The target is the conjugative transposon protein TcpC from Actinomyces, possibly a single domain of it.

Target sequence: MCGLAAGDQQVPVQAPVGDITTIAPGVGVPVVDGAGPGIRTGISRCFAHSPTGAVVASANWMKWFSSQQRLPEVITTLMAEGEDRDRLARQVDDGWDGSTTSPVGIKGFKVDVRSSDEVVVTLAVRTGRSSDEGLVSWPVLLRWENGDWKVVAPASNAWGQEPVASVAAGGFTEWNI

Starting binder sequence: MAKLPKWLTPELRAAIEEAIRRAEAKGYVVNDDDDEDDDDVVLYFLAWKGGKLVFYPVRLKKV

Backbone model:
């Protein structure tokens, strides 16, 4: 329980204004006053119970996860409890050798509010070598659990990635981080 | 359909094949050439190879 107020409940229509906190050389996570993360030591966590909090949480998770920084802790701290997360955690415990990588670049987001406790934040990410085209749509399901936004692991590692032509063509709100 | 390596688990193989089918419906095809193309889209899947966690790339080009 980190004590952030829930704040504004509207879906953000512009990029959240904030800073980047470095978690490793060349790897940073977004920090947005009032939305989170409210705890920035260790795995960044504690996001406002709001659509903006979910957006910031999804981006924090994406930077941690895609860079493989402290991957076992990321899974247990930022992902929702359940069989699918526990399967992913076991796979990481068995197969992760501690190697890290450059995180994906984030270029935008869009939000589907399912309920006050369930939000899909779809991130437009750059996962290839192309700088402006060849974006990937990556839907991130978040559930409010144990006082924070948690990313729900997919069954069978099927994250739902799809190519998208551009931030504009995919209907994303631009957010370059 | 692209030829996926045998070391992928059946579940991950199915997920990759489904992602490829959806990409093909959007006018993309797998680019299995050795040469990289700056316009390629790369989908990354978390996979385990030889006891090591890797991002398995699926390289796509627009047709």
């Amino acid at each position: 329980m980190c004590g952030l107020a829930a704040g504004d409940q509207q879906v953000p229509v512009q990029a959240p204004v904030g800073d980047i906190t470095t978690i490793a050389p060349g790897v940073g996570v977004p920090v947005v006053d009032g939305a989170g993360p409210g705890i920035r030591t260790g795995i960044s966590r504690c996001f406002a119970h709001s659509p903006t909090g979910a957006v910031v949480a999804s981006a924090n998770w994406m930077k941690w996860f895609s860079s493989q920084q402290r991957l076992p802790e990321v899974i247990t701290t930022l992902m929702a409890e359940g069989e699918d997360r526990d399967r992913l955690a076991r796979q990481v415990d068995d197969g992760w050798d501690g190697s890290t990588t450059s995180p994906v670049g984030i270029k935008g987001f869009k939000v589907d509010v399912r309920s006050s406790d369930e939000v899909v934040v779809t991130l437009a990410v750059r996962t290839g070598r192309s700088s402006d085209e060849g974006l990937v749509s990556w839907p991130v399901l978040l559930r409010w659990e144990n006082g924070d936004w948690k990313v729900v692991a997919p069954a069978s590692n099927a994250w739902g990635q799809e190519p998208v032509a551009s931030v504009a063509a995919g209907g994303f709100t631009e957010w370059n981080i | 359909m692209a030829k996926l390596p045998k070391w992928l688990t059946p579940e991950l193989r199915a997920a990759i094949e489904e992602a490829i089918r959806r990409a093909e419906a959007k006018g993309y095809v797998v680019n299995d050439d050795d040469d990289e193309d700056d316009d390629d889209v790369v989908l990354y899947f978390l996979a385990w190879k030889g006891g090591k966690l890797v991002f398995y790339p699926v390289r796509l080009k627009k047709v």

All structures here are computed, and every verdict on binding comes from assessing those models, not from measurement.

How does the starting binder, our first incumbent, respond to Ala19Val + Glu36Lys?

Prediction: The design ranks lower, with no reliable binding pose. In the incumbent, helix residue Ala19 grazes target Gln161, and loop residue Glu36 forms a salt bridge with target Arg129. Lysine would turn that attraction into repulsion, though the bulkier valine may also matter.

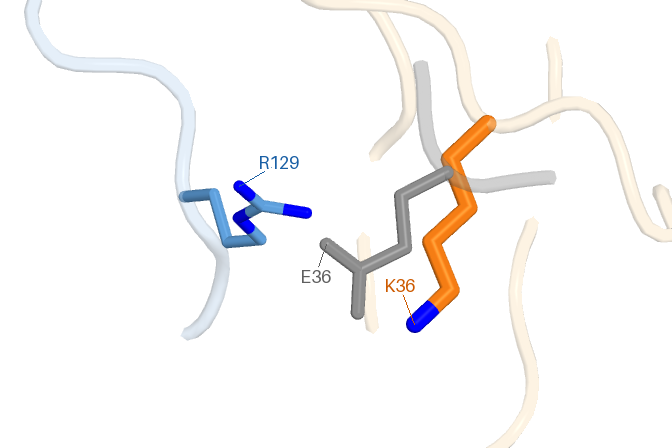
Glu36Lys is overlaid on the incumbent's pose near target Arg129, with the old side chain gray, the new one orange and target residues blue. These views use one predicted model apiece and draw its polar contacts as dashes; the text goes by what most predictions agree on, which may be fewer bonds.

What happens with Tyr28Ile + Leu43Met?

Prediction: This pair underperforms in silico and cannot be placed confidently. The binder's Tyr28, on its first strand, rests against target Pro163, while Leu43, on the second, meets target Val136. Aromatic rings stack well on proline, so isoleucine may be a poor substitute despite being hydrophobic.

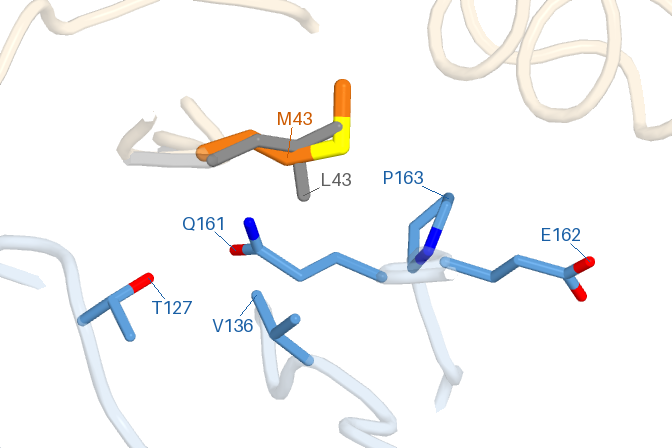
Leu43Met is overlaid on the incumbent's pose near target Val136, Gln161 and Pro163.

How does Leu43Arg + Trp48Tyr + Gly51Ser fare?

Prediction: It comes out behind, its pose uncertain. Arginine brings a charge to the nonpolar contact with target Val136. Tyrosine shrinks the second-strand ring that lies against target Gln91, Val92 and Gly95, and serine replaces a loop glycine skimming target Asp94 and Gly95. Any of these could contribute.

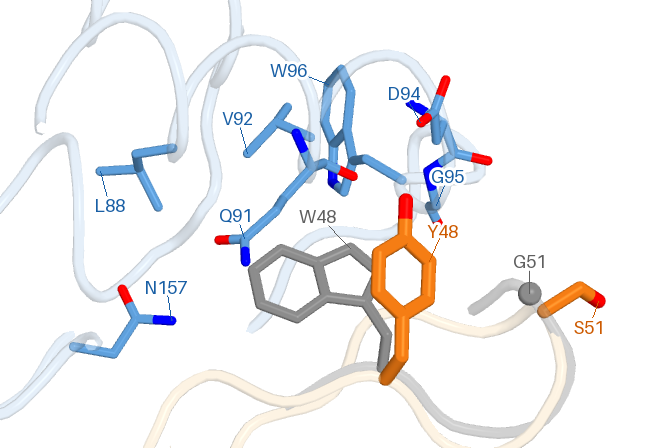
Trp48Tyr + Gly51Ser is overlaid on the incumbent's pose near target Gln91, Val92, Asp94 and Gly95.

What does Glu11Leu + Lys52Gln do?

Prediction: These edits are expected to reduce affinity, and no dependable complex emerges. The binder's Glu11, in the helix, only brushes target Ser156, but Lys52, on the third strand, forms a salt bridge with target Asp97. Neutral glutamine cannot keep that charge pairing, which is one possible cost.

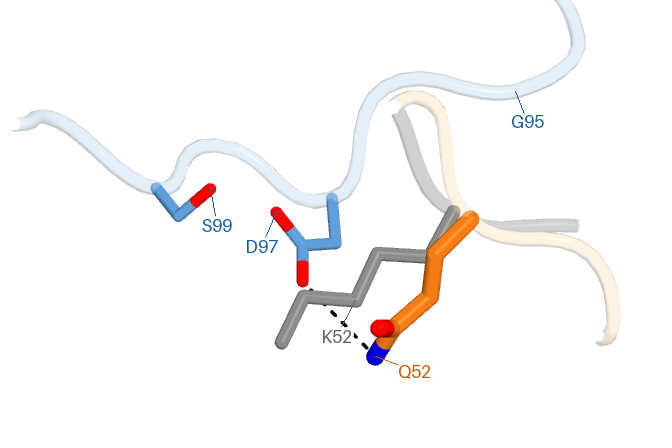
Lys52Gln is shown with target Gly95, Asp97 and Ser99.

Where does Ala15Met + Trp48Asn land?

Prediction: It ranks below the incumbent, without a trustworthy pose. The binder's small helix residue Ala15 sits against target Ala158, where methionine may be crowded. Asparagine, meanwhile, offers little nonpolar surface to replace the tryptophan beside target Val92.

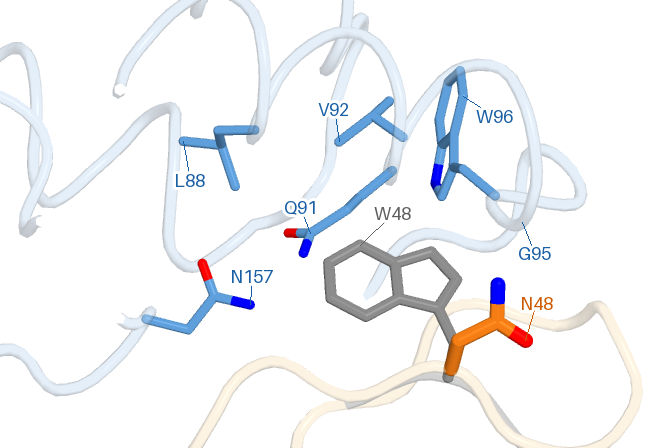
Trp48Asn is shown with target Gln91, Val92 and Gly95.

What about Trp48Val + Gly51Gln?

Prediction: The design ranks about level, so the incumbent stays. Binder Val48 keeps the contact with target Gln91 but gives up Val92 and Gly95, and binder Gln51 remains as peripheral as the glycine. The binder's Leu53 now reaches target Gly95, while its Lys52 stops packing against target Asp97. The large ring at position 48 appears dispensable.

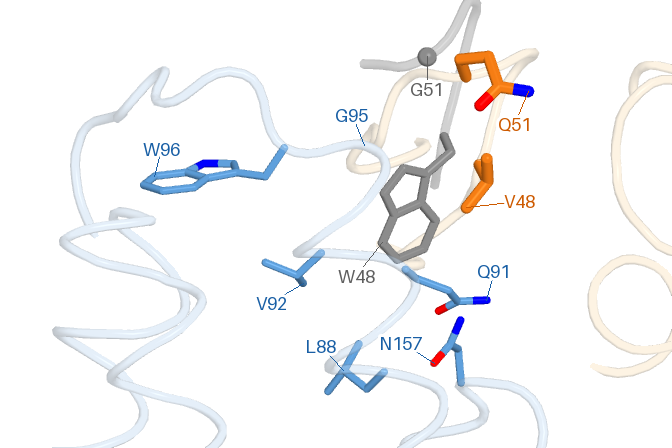
Trp48Val + Gly51Gln is shown with target Gln91, Val92 and Gly95.

How does Lys26Phe + Val42Leu compare?

Prediction: Weaker binding is predicted, and the placement is unreliable. The binder's Lys26, in the helix, makes a salt bridge with target Glu162 and a hydrogen bond to the backbone of target Pro163; phenylalanine can make neither. Binder Val42 hydrogen-bonds through its backbone to target Thr127, and leucine, less inclined to form strands, might disturb that geometry.

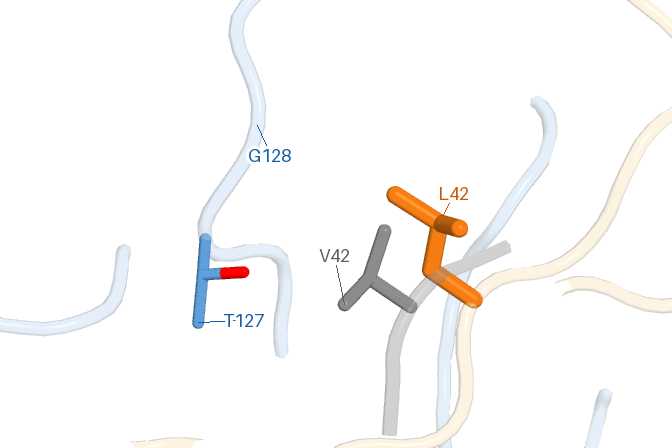
Val42Leu is shown with target Thr127 and Gly128.

What follows from Glu11Tyr + Leu43Met + Leu46Ile?

Prediction: The design underperforms in silico, with no convincing pose. The binder's Leu46, on the second strand, leans on target Phe65, and isoleucine branches closer to the backbone, which may spoil the fit. However, methionine again replaces the leucine facing target Val136, and tyrosine adds bulk near target Ser156, so the cause is unresolved.

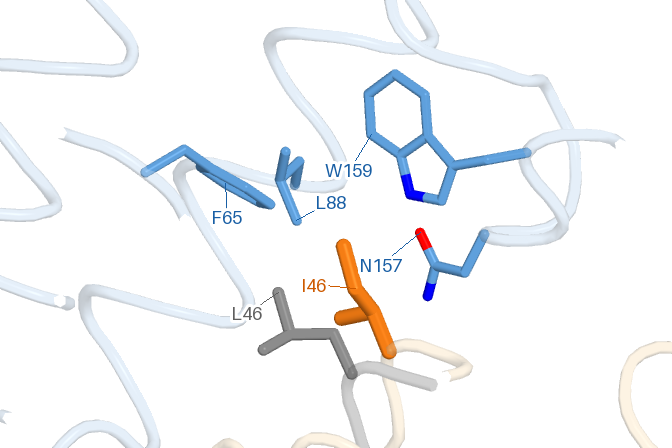
Leu46Ile is shown with target Phe65, Leu88 and Trp159.

What is the effect of Leu12Tyr + Phe45Arg?

Prediction: The pair ranks lower, and the model cannot settle on a complex. Binder Leu12, in the helix, lightly touches target Ser156 and Asn157, and Phe45, on the second strand, grazes target Gln161. Such slight contacts do not explain the loss; these hydrophobic residues may instead support the binder's own fold.

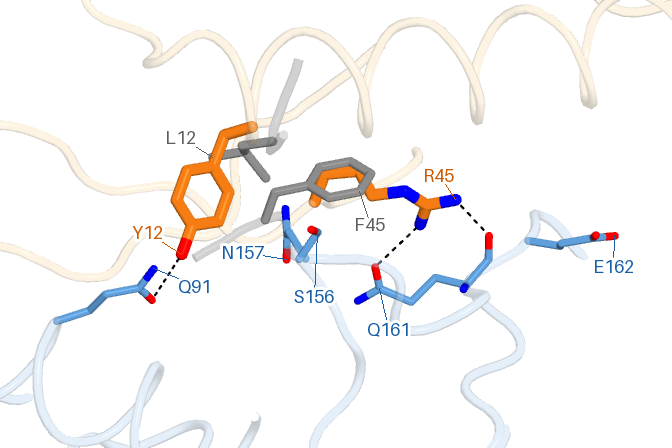
Phe45Arg + Leu12Tyr is shown with target Ser156, Asn157 and Gln161.

And Phe45Glu + Leu46Tyr?

Prediction: It falls behind the incumbent, with its pose in doubt. Binder position 45 again trades a ring for a charge, now negative. At position 46, tyrosine may be too large or too polar for the place leucine occupies against target Phe65.

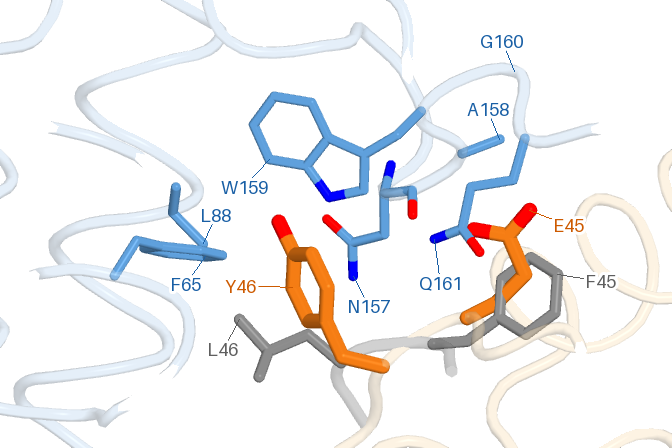
Leu46Tyr + Phe45Glu is shown with target Phe65, Leu88, Asn157 and Gln161.

How does Arg22Phe + Lys52Trp + Leu53Phe turn out?

Prediction: Affinity is expected to drop, and no secure pose is found. Aromatic rings cannot sustain the salt bridges from binder Arg22, in the helix, to target Glu162 and from binder Lys52 to target Asp97. Phenylalanine also enlarges the third-strand residue resting on target Trp96. Lost charges and crowding are both plausible causes.

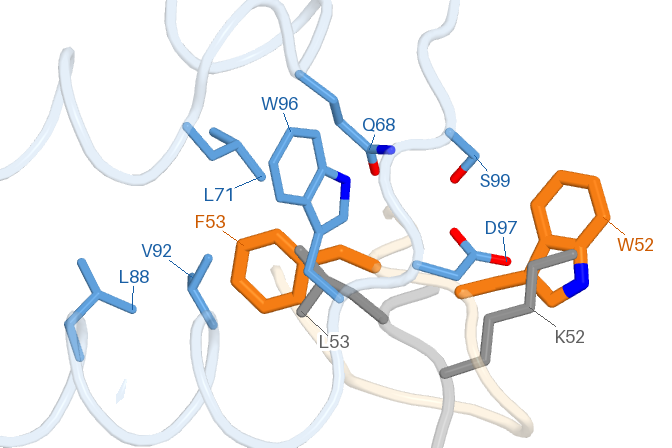
Leu53Phe + Lys52Trp is shown with target Val92, Trp96 and Asp97.

What comes of Glu11His + Val42Ala + Gly51Trp?

Prediction: The design ranks lower and lacks a credible pose. Binder positions 11 and 51 make only glancing contacts, although tryptophan needs far more room than glycine. Alanine could still make Val42's backbone bond to target Thr127, but it favors strands less than valine and may hold this segment less steadily.

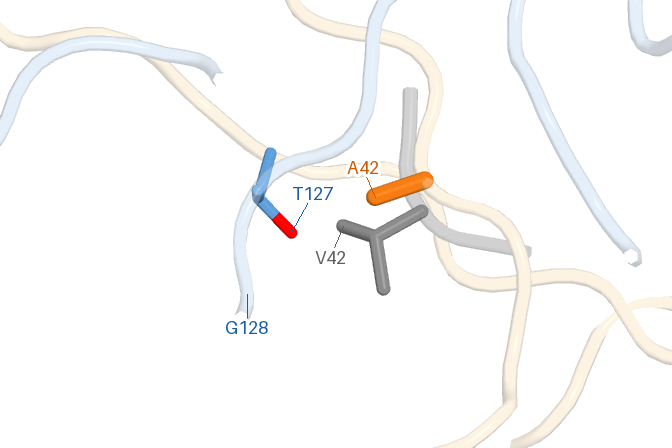
Val42Ala is shown with target Thr127 and Gly128.

What does Glu36Trp + Leu46Lys bring?

Prediction: It is predicted to bind more weakly, in no well-defined arrangement. Tryptophan removes the binder's negative charge opposite target Arg129, and lysine puts a charge where leucine meets target Phe65. Each edit plausibly mismatches the chemistry of its partner.

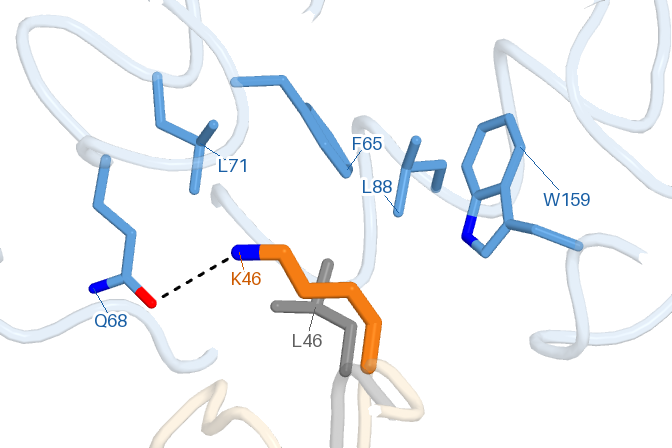
Leu46Lys is shown with target Phe65, Leu71 and Leu88.

Where does Ala19Ser + Leu46Asp stand?

Prediction: This design comes out behind, again without a reliable pose. Serine is a small change at the binder's light contact with target Gln161. Aspartate seems the likelier problem, since burying a short, charged side chain beside target Phe65 would be costly.

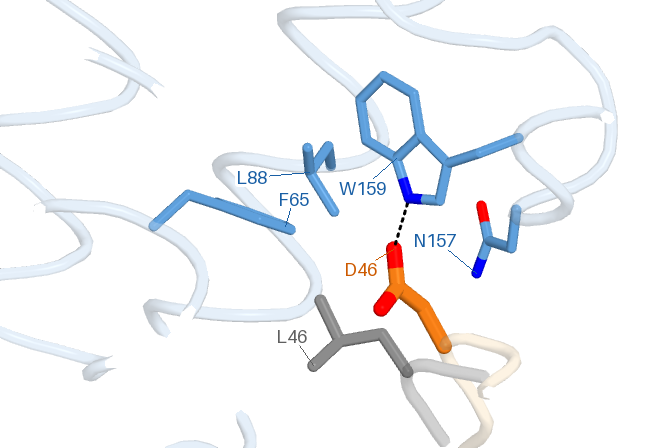
Leu46Asp is shown with target Phe65, Leu88 and Trp159.

What happens with Lys26Leu + Tyr44Met + Trp48Met?

Prediction: The design outperforms the incumbent by a wide margin in silico, and all three edits are carried forward. Binder Leu26 exchanges lysine's polar bonds for packing against target Glu162 and Pro163. Met44, on the second strand, keeps the backbone hydrogen bond to target Gln161 but loses tyrosine's contact with target Thr127. Met48 lies against target Gln91 and Gly95, releasing Val92.

Elsewhere, binder Leu46 gains a backbone hydrogen bond to target Asn157, and binder Leu53 reaches target Gly95, while Lys52 no longer packs on target Asp97. Slimmer, flexible side chains may let the strand settle more closely, but no single edit can be credited.

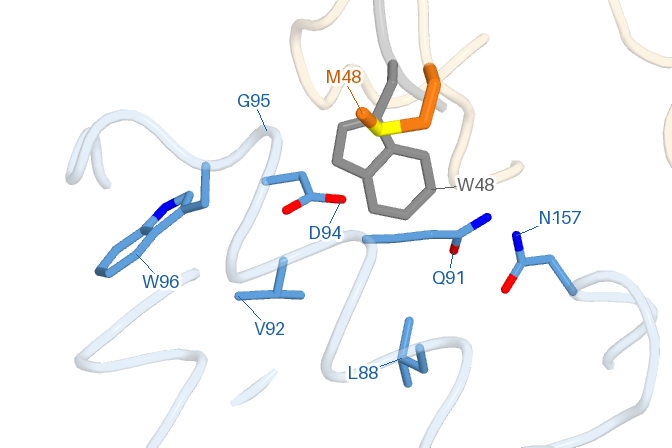
Trp48Met is shown with target Gln91, Val92, Gly95 and Asn157.

How does this incumbent respond to Leu43Ala + Phe55Trp?

Prediction: The design ranks far lower. Binder Ala43 still meets target Gln161 but no longer reaches Val136. On the third strand, Trp55 trades phenylalanine's contact with target Gln68 for Phe65, Ser66 and Trp138, and binder Leu26 loses its packing on target Glu162. The new ring contacts may fail to repay the gap at Val136, or may themselves displace the binder.

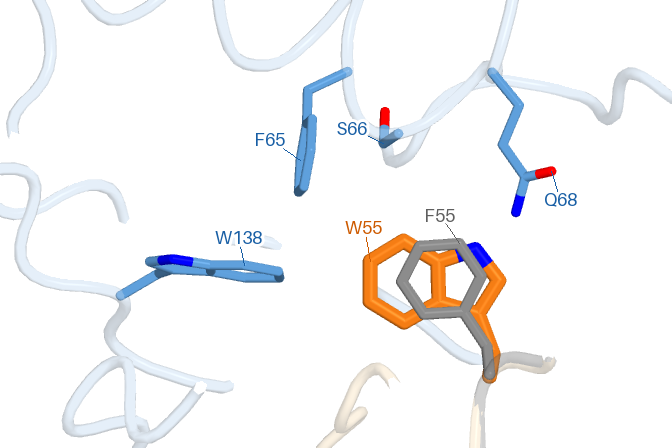
Phe55Trp is shown with target Phe65, Ser66, Gln68 and Trp138.

What about Met44Leu + Leu60Phe?

Prediction: A large loss of affinity is expected, and the pose becomes uncertain. Leucine could keep binder Met44's backbone bond to target Gln161, so any harm there probably comes from its branched shape. Phenylalanine may also crowd the spot where binder Leu60, on the third strand, meets target Pro163.

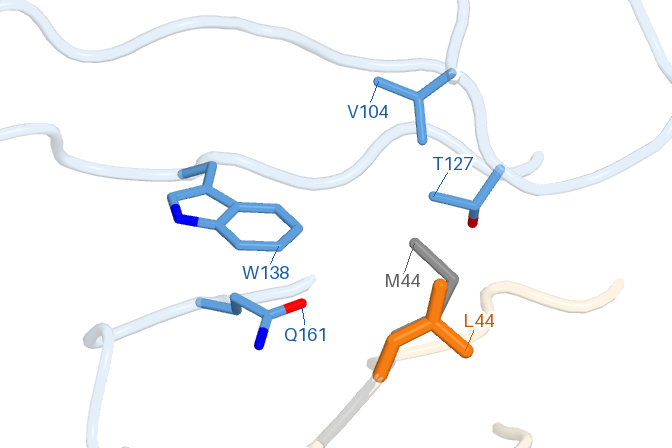
Met44Leu is shown with target Val104, Thr127, Trp138 and Gln161.

What does Phe45Tyr + Phe55Met do?

Prediction: It is predicted to bind more tightly and becomes the incumbent, keeping both edits. Binder Tyr45 retains an aromatic ring and brushes target Ala158 as well as Asn157 and Gln161. Met55 only skims target Gln68, where phenylalanine packed. Binder Arg22 loses its packing on target Glu162, and binder Met48 its packing on target Gly95. These contacts do not readily explain the gain.

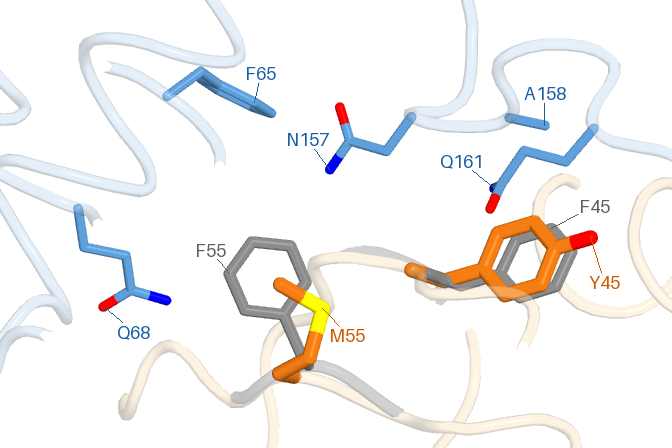
Phe45Tyr + Phe55Met is shown with target Gln68, Asn157, Ala158 and Gln161.

How does Tyr28Ile + Asp38Gln + Met48Gln fare?

Prediction: It comes out far behind, with no trustworthy pose. The binder's loop residue Asp38 makes backbone hydrogen bonds with target Arg129 and Ser130 and a salt bridge to Arg129, and glutamine forfeits that bridge. The design also removes the binder's ring from target Pro163 and makes the side chain against target Gln91 polar, so several losses may add up.

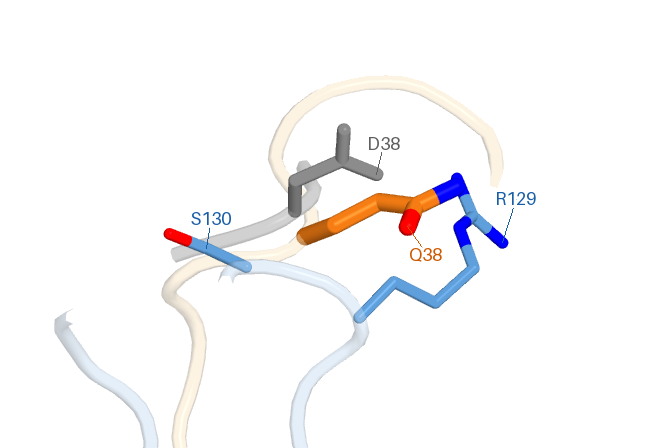
Asp38Gln is overlaid on the incumbent's pose near target Arg129 and Ser130.

The best design overall carries Lys26Leu + Tyr44Met + Phe45Tyr + Trp48Met + Phe55Met. It ranks far above the starting binder, and its interface is modelled with confidence.

Final binder sequence: MAKLPKWLTPELRAAIEEAIRRAEALGYVVNDDDDEDDDDVVLMYLAMKGGKLVMYPVRLKKV

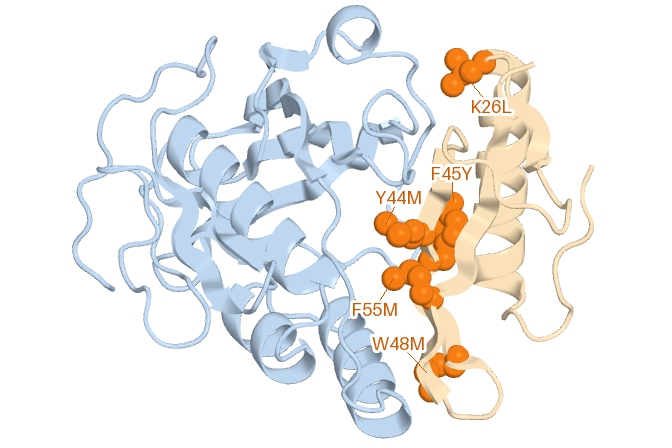
The whole final complex is shown with the target pale blue, the binder pale orange and the side chains that differ from the start as orange spheres.

The predictions favor a binder whose second strand is anchored by backbone hydrogen bonds, from Val42 to target Thr127, Met44 to target Gln161 and Leu46 to target Asn157. Medium-sized nonpolar side chains complete this fit: binder Leu43 on target Val136, Met44 on Thr127, Leu46 on Phe65 and Met48 on Gln91. Binder Leu53 adds packing against target Val92, Gly95 and Trp96, plus a backbone bond to Gly95.

Around target Pro163, the models favor a hydrophobic cluster of binder Ala23, Leu26, Tyr28, Val41 and Leu60. They also favor complementary charges, with the binder's acidic Glu36 and Asp38 at target Arg129 and its basic Arg22 at target Glu162. An aromatic ring at binder position 45 and methionine at 55 accompany the best result.

The predictions argue against charges at binder positions 43, 45 and 46, polar amides at 48, and removal of the acids facing target Arg129. Shape seems to matter too, since every design replacing the binder's Tyr28, Val42, Leu43 or Leu46 ranks lower, even with hydrophobic substitutes. Because edits always come in combination, these preferences remain inferences about individual positions.